Scientist: A phenylalanine sits in a loop at this site on our target, an MGMT family protein from Bacteria candidate phyla.

The target sequence is: MQNEPSALKKFAPDVFEYLTTIPKGKVTTYGQIARDLFLSTPRLVGKILHQNPDSSQFPCHRVVFSDGRLAPGYAFGGAKVQEQKLRAEGVIFKKNKVDLSKCLF

The starting minibinder, 69 residues long, is: SEERLRRLLDMLRRMRDFLERLRRLFGELVEEFARGGGADRAEIEEVHREIMRVRREIARNQREIIRAL

Predicted complex (target, then binder):
């Protein structure tokens, strides 16, 4: 894949630390993380999360798209596994999407 | 209101901290490039663009602070 230059991956630890603040039963979005950490694009956040070294320490499954859709590319088993983890934590779904009105952090 | 002003001031502090980290990164990349290391011009230019972007966000935040006084 032809990648844009990204010295900004130096800020990956900030993204993983941010994940530790998201409680069980809540989610956030790629865009919200980017805004809170002053990163230029949600796409960079997605690339960083895909490199997650430890899903038990850094709950990247709690990050969804801005409309509540799950990540087909969720690194630890795709959208199906992400959904199973979120439901086990009490996250509420509306059809195939997280109900952001109830579960957005 | 007072809550909004408090949020804007906290945001300003955090943006200034991030800007300082970007400036340090810029200097590190330039030094690495000058030594013939692994840094390339595109990475230096990327960080420069981010420095300029964050400076604009700080200016916008400061105008919002003034409006909230």
């Amino acid at each position: 894949m032809q990648n844009e230059p990204s010295a900004l991956k130096k800020f990956a630890p900030d993204v993983f630390e941010y994940l530790t603040t998201i409680p069980k039963g809540k989610v956030t979005t790629y865009g919200q993380i980017a805004r809170d950490l002053f990163l230029s694009t949600p796409r960079l956040v997605g690339k960083i999360l895909h490199q997650n070294p430890d899903s038990s320490q850094f709950p990247c499954h709690r990050v969804v798209f801005s409309d509540g859709r799950l990540a087909p590319g969720y690194a630890f088993g795709g959208a199906k596994v992400q959904e199973q983890k979120l439901r086990a934590e009490g996250v509420i779904f509306k059809k195939n999407k997280v109900d952001l009105s109830k579960c957005l952090f | 209101s007072e809550e909004r002003l408090r949020r804007l001031l906290d945001m300003l502090r955090r943006m200034r901290d991030f800007l300082e980290r970007l400036r340090r990164l810029f200097g590190e990349l330039v030094e690495e490039f000058a030594r013939g290391g692994g840094a390339d011009r595109a990475e230096i230019e990327e960080v420069h663009r981010e420095i300029m972007r964050v400076r604009r966000e700080i200016a916008r935040n400061q105008r919002e602070i003034i409006r909230a006084l």

How do they meet?

Colleague: The binder's first helix covers that residue, Phe38, and the target's helical Phe11. Its second helix reaches target Ser6 to Leu8, Phe38 and Ser40. Every structure and binding outcome here is computed, not measured. Each trial mutates the template, meaning the best design so far.

Scientist: What about tyrosine in place of Arg53, which touches target Ser40 from the second helix and hydrogen-bonds to the Phe38 backbone?

Colleague: Predicted binding is much stronger, and this becomes the template. Tyr53 keeps only the Ser40 contact, but binder Glu50 gains packing against target Leu39 and a hydrogen bond to the Ser40 backbone. The ring may help the helix settle against this loop.

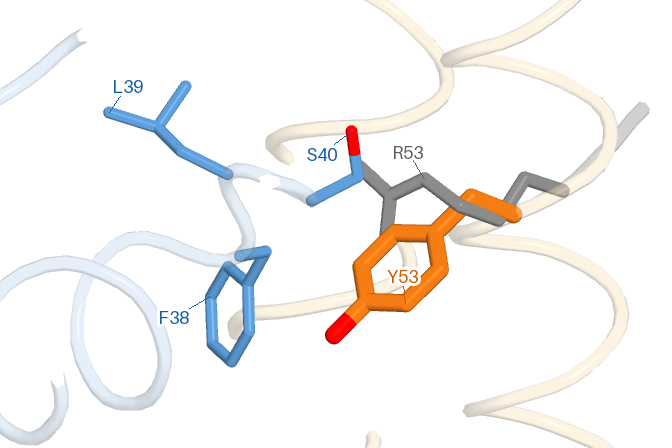
Tyrosine (orange) in place of Arg53 (gray), with target Phe38, Leu39 and Ser40 (blue). Dashes in these pictures mark polar contacts in a single prediction; the text counts only contacts that most of the models share.

Scientist: Take glutamine in place of Glu43, proline in place of Glu46 and arginine in place of Glu50. Glu43 grazes target Pro5 to Ala7, Glu46 hydrogen-bonds to Ser6 and Ala7, and Glu50 to Ser40.

Colleague: The calculation strongly disfavors the combination and cannot place the binder reliably. Proline may distort the second helix and arginine may disrupt the Ser40 bonds, but their effects cannot be separated.

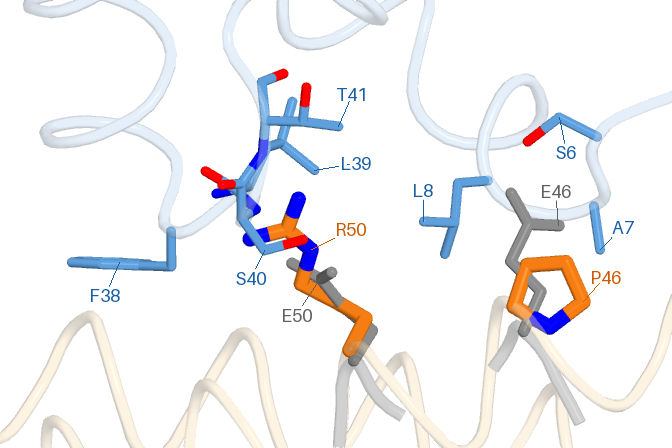
Arginine in place of Glu50 and proline in place of Glu46, overlaid on the template's pose near target Ser6, Ala7, Leu8 and Ser40.

Scientist: And glutamate in place of Tyr53, which rests on target Ser40?

Colleague: Predicted affinity decreases sharply, with no dependable binding arrangement. A flexible, charged side chain probably cannot replace the ring's broad surface.

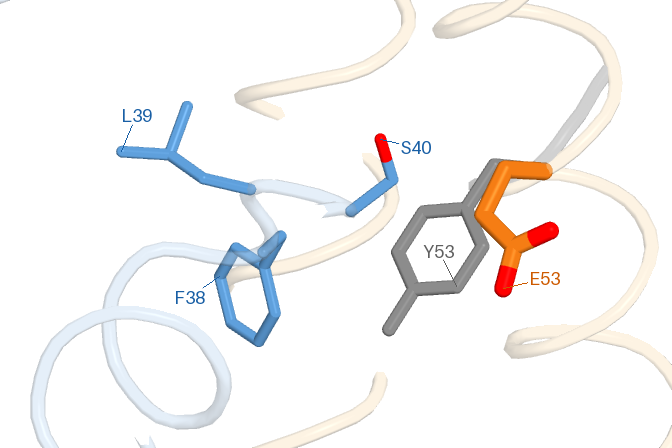
Glutamate in place of Tyr53, overlaid on the template's pose beside target Phe38, Leu39 and Ser40.

Scientist: In the first helix, Arg14 lies against target Phe38. What does phenylalanine in its place do?

Colleague: It is predicted to impair binding, although Phe14 touches target Leu37 and Phe38, and binder Glu57 now reaches Phe38. The added contacts do not explain the loss.

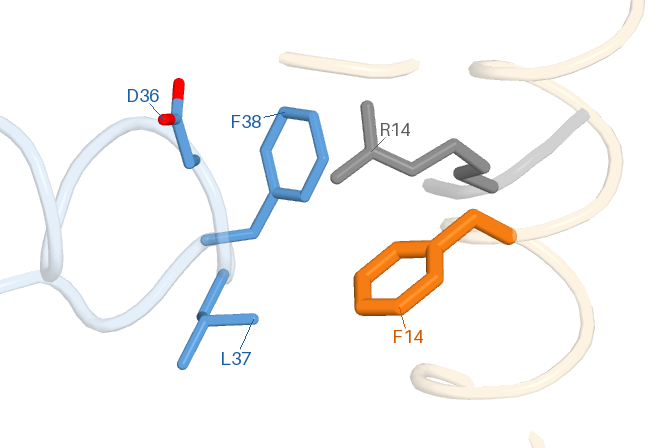
Phenylalanine in place of Arg14, with target Asp36, Leu37 and Phe38.

Scientist: Consider leucine in place of Met15, glutamine in place of Glu50 and phenylalanine in place of Val54. Met15 contacts target Phe38, Val54 brushes it, and Glu50 meets Leu8, Leu39 and Ser40.

Colleague: Predicted binding is far weaker, and the binder's position is uncertain. The fit around the target loop may be disturbed, though no single mutation can be blamed.

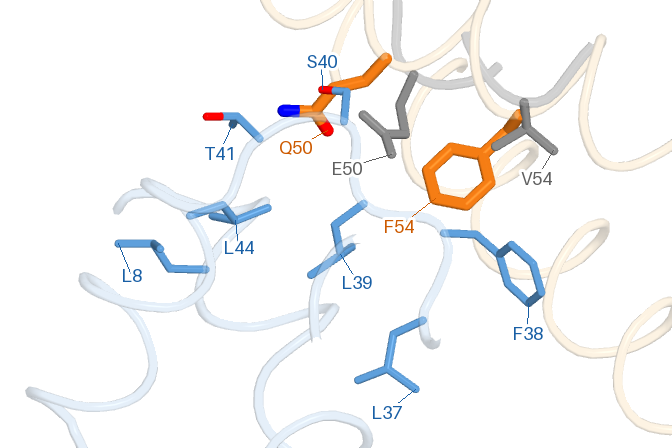
Glutamine in place of Glu50 and phenylalanine in place of Val54, near target Leu8, Phe38, Leu39 and Ser40.

Scientist: How about arginine in place of Met11, another first-helix neighbor of target Phe38?

Colleague: Predicted affinity increases, so Arg11 joins the template. It still lies against Phe38 and adds a hydrogen bond to the target's Arg35 backbone. Its long stem probably packs as methionine does, while its tip supplies a donor that methionine lacks.

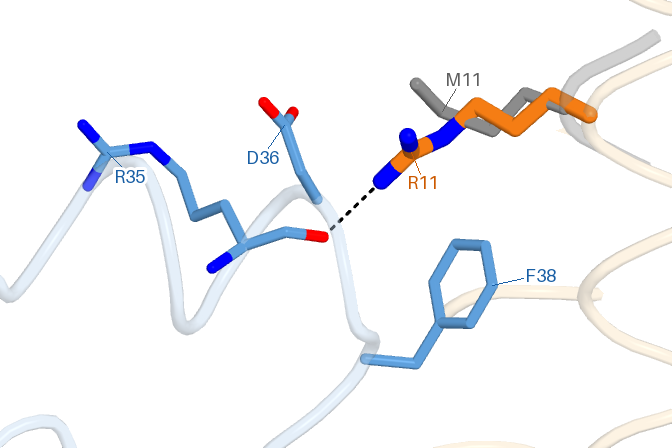
Arginine in place of Met11, with target Arg35, Asp36 and Phe38.

Scientist: Next come tryptophan in place of Leu25, threonine in place of Asp40 and glutamine in place of Glu43. Leu25, in the first helix, touches target Ala7, Lys10 and Phe11. Asp40, in the binder's loop, has no steady partner, and Glu43 touches target Pro5.

Colleague: The set is favored by the calculation and carried forward. Trp25 packs against Lys10 and Phe11 and hydrogen-bonds to the Ala7 backbone. Thr40 meets target Glu4, while Gln43 touches Ala7 and bonds to the Pro5 backbone. Binder Arg14 also bonds to the target's Asp36 backbone. New donors for backbone oxygens plausibly help, but the credit belongs to the group.

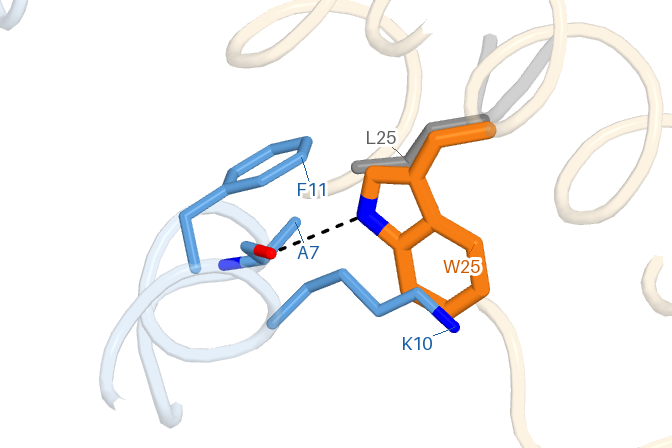
Tryptophan in place of Leu25, with target Ala7, Lys10 and Phe11.

Scientist: With Arg14 now contacting target Asp36 and Phe38, what about glutamine in its place?

Colleague: Predicted binding is weaker. Gln14 keeps the Phe38 contact but loses the Asp36 hydrogen bond. Like phenylalanine, it may lack arginine's combination of reach and a donor tip.

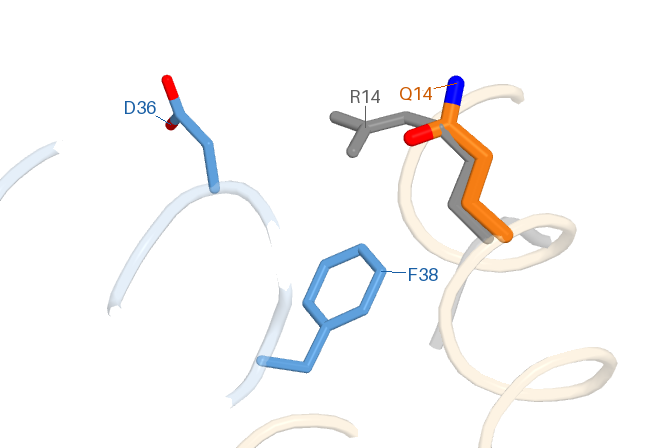
Glutamine in place of Arg14, with target Asp36 and Phe38.

Scientist: And tyrosine in place of His48, a second-helix residue without lasting target contact?

Colleague: Predicted affinity decreases. Tyr48 finds no steady partner either, while binder Trp25 trades its hydrogen bond to target Ala7 for packing. The effect seems indirect, and its route is unclear.

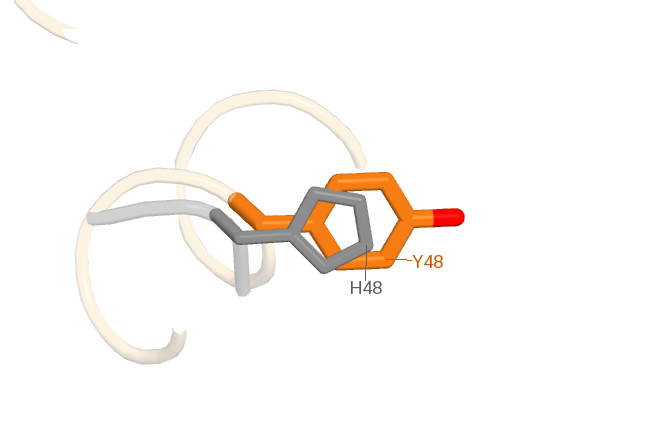
Tyrosine in place of His48, with no target residue near enough to draw.

Scientist: Suppose we put aspartate in place of Thr40, glutamate in place of Gln43 and alanine in place of Glu50. Thr40 touches target Glu4, Gln43 meets Pro5 and Ala7, and Glu50 meets Leu8, Leu39 and Ser40.

Colleague: That is predicted to impair binding severely, leaving no trustworthy pose. Earlier templates accommodate Asp40 and Glu43, so I suspect the loss of Glu50's hydrogen bonds, but this trial does not isolate it.

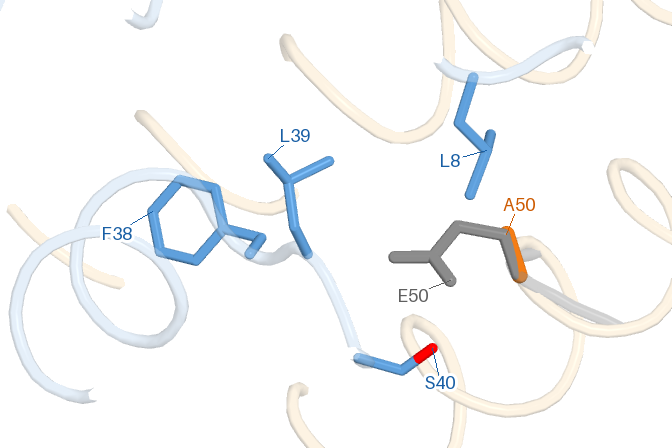
Alanine in place of Glu50, overlaid on the template's pose with target Leu8, Phe38, Leu39 and Ser40.

Scientist: Phe18, in the first helix, contacts target Phe11, Phe38 and Leu39. What happens with serine in its place?

Colleague: Predicted affinity decreases steeply, and no reliable complex emerges. Small, polar serine probably leaves a gap among those hydrophobic side chains.

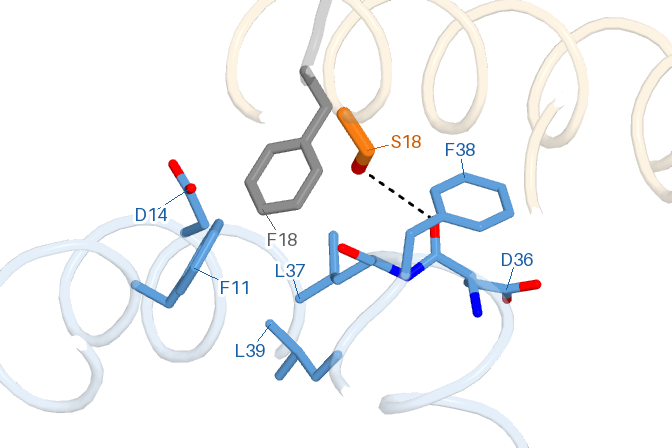
Serine in place of Phe18, near target Phe11, Phe38 and Leu39.

Scientist: What about lysine in place of Arg11, glutamine in place of Phe18 and phenylalanine in place of Tyr53? Arg11 meets target Arg35 and Phe38, Phe18 that hydrophobic cluster, and Tyr53 Ser40.

Colleague: Together they are heavily disfavored by the calculation, with the pose unresolved. Lost hydrophobic packing could contribute, but we cannot tell whether Lys11 or Phe53 would be tolerated alone.

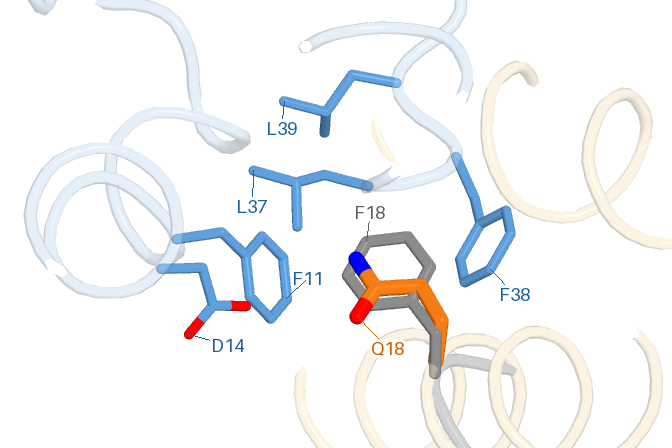
Glutamine in place of Phe18, overlaid on the template's pose near target Phe11, Phe38 and Leu39.

Scientist: And only glutamine in place of Phe18, against the same cluster?

Colleague: Predicted binding is again much weaker, without a credible placement, so this mutation suffices for a large loss. Alongside serine, it suggests the position needs a large nonpolar surface.

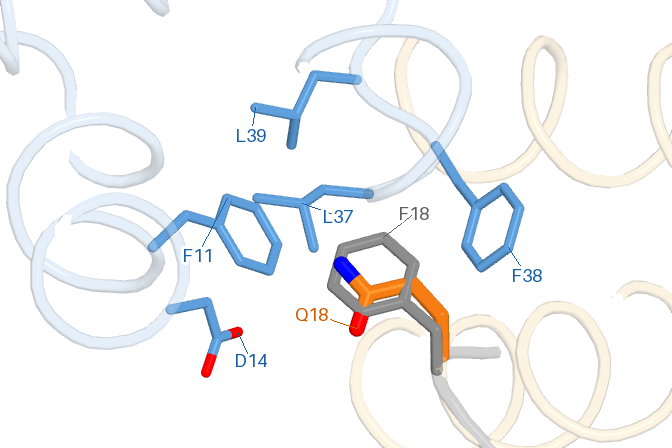
Glutamine in place of Phe18, with target Phe11, Asp14, Leu37, Phe38 and Leu39.

Scientist: How does methionine fare in place of Tyr53, which still leans on target Ser40?

Colleague: The calculation disfavors it strongly and gives no clear docking. Hydrophobicity alone appears insufficient. Since arginine and glutamate also trail tyrosine, the rigid ring may matter.

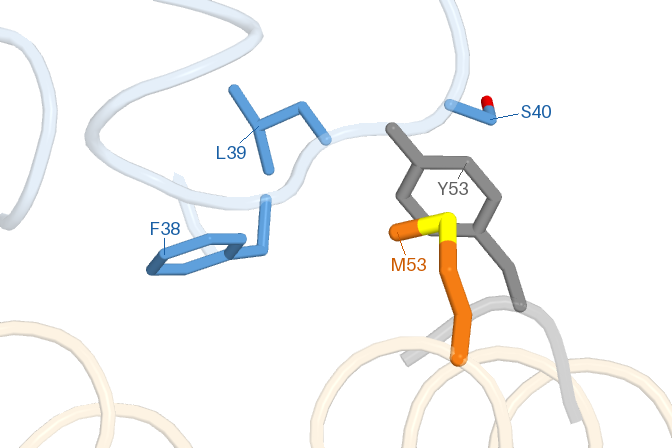
Methionine in place of Tyr53, with target Phe38, Leu39 and Ser40.

Scientist: Take asparagine in place of Arg14, isoleucine in place of Glu50 and methionine in place of Val54. Arg14 hydrogen-bonds to target Asp36, Glu50 to Ser40, and Val54 skims Phe38.

Colleague: Predicted affinity decreases greatly, and the contacts become uncertain. Asparagine is short and isoleucine's side chain cannot hydrogen-bond, so links to the target may be lost, though each mutation's share is unknown.

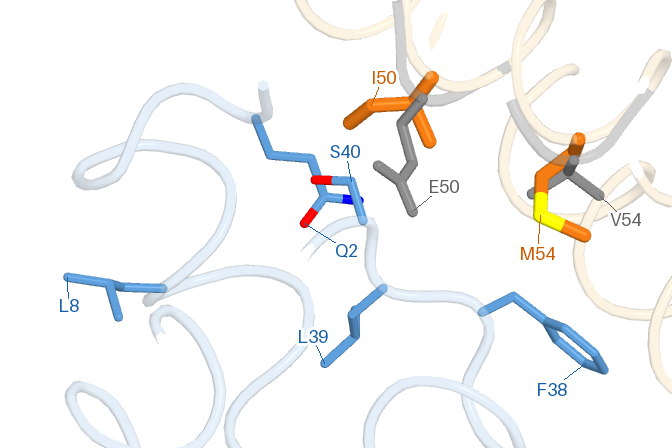
Isoleucine in place of Glu50 and methionine in place of Val54, near target Leu8, Phe38, Leu39 and Ser40.

Scientist: Arg21, in the first helix, lies on target Phe11 and forms a salt bridge with Asp14. What about lysine in its place?

Colleague: Predicted binding is far weaker. Lys21 holds neither contact. Binder Arg14 and Trp25 lose their hydrogen bonds to the target backbone, although Trp25 gains packing against Ala7 and Leu8. Charge alone seems inadequate: arginine's flat, branched tip may serve both the ring and the carboxylate.

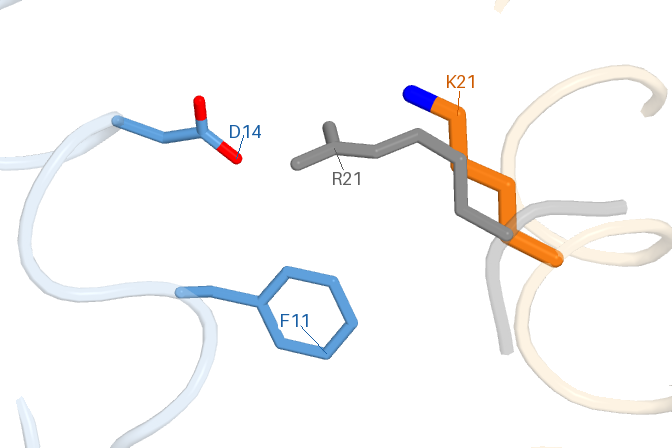
Lysine in place of Arg21, with target Phe11 and Asp14.

Scientist: And phenylalanine in place of Met15, which sits against target Phe38?

Colleague: It is predicted to impair binding greatly, with no convincing pose. A rigid ring may crowd a space that flexible methionine fits.

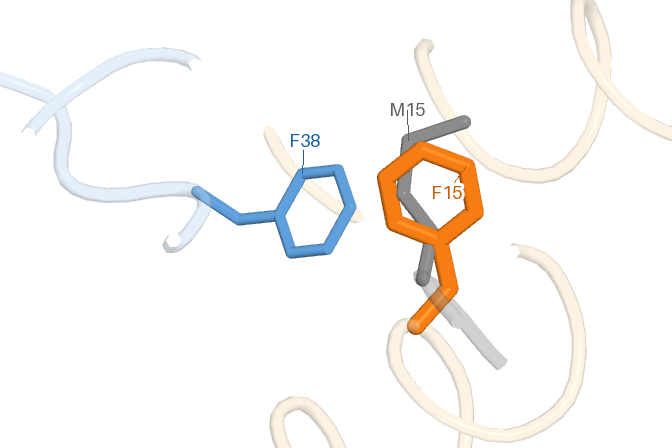
Phenylalanine in place of Met15, with target Phe38.

Scientist: Which design ranks highest overall?

Colleague: The template carrying Arg11, Trp25, Thr40, Gln43 and Tyr53. Its predicted binding is much stronger than the starting design's, and its interface is modelled with confidence.

Its sequence is: SEERLRRLLDRLRRMRDFLERLRRWFGELVEEFARGGGATRAQIEEVHREIMYVRREIARNQREIIRAL

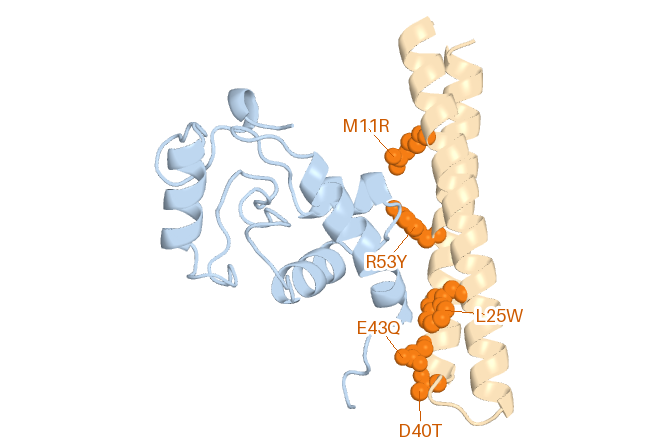
The final complex, with the target pale blue, the binder pale orange and side chains that differ from the start as orange spheres.

Scientist: So what does this target want from a binder?

Colleague: The predictions favor a hydrophobic center, with aromatic Phe18 spanning target Phe11, Phe38 and Leu39, flexible Met15 against Phe38, and Leu22 against Phe11. Around it, they favor arginines at binder positions 11 and 14 to reach the target backbone, and at 21 to pair with target Asp14. Trp25, Thr40 and Gln43 are favored as a set near the target's amino terminus.

On the second helix, they favor tyrosine at 53 and retaining Glu46 and Glu50, which hydrogen-bond to target Ser6 and Ser40, though those glutamates change only in combinations. They argue against polar residues at 18, a ring at 15, flexible replacements at 53, glutamine or phenylalanine at 14, tyrosine at 48, and treating lysine as equivalent to Arg21.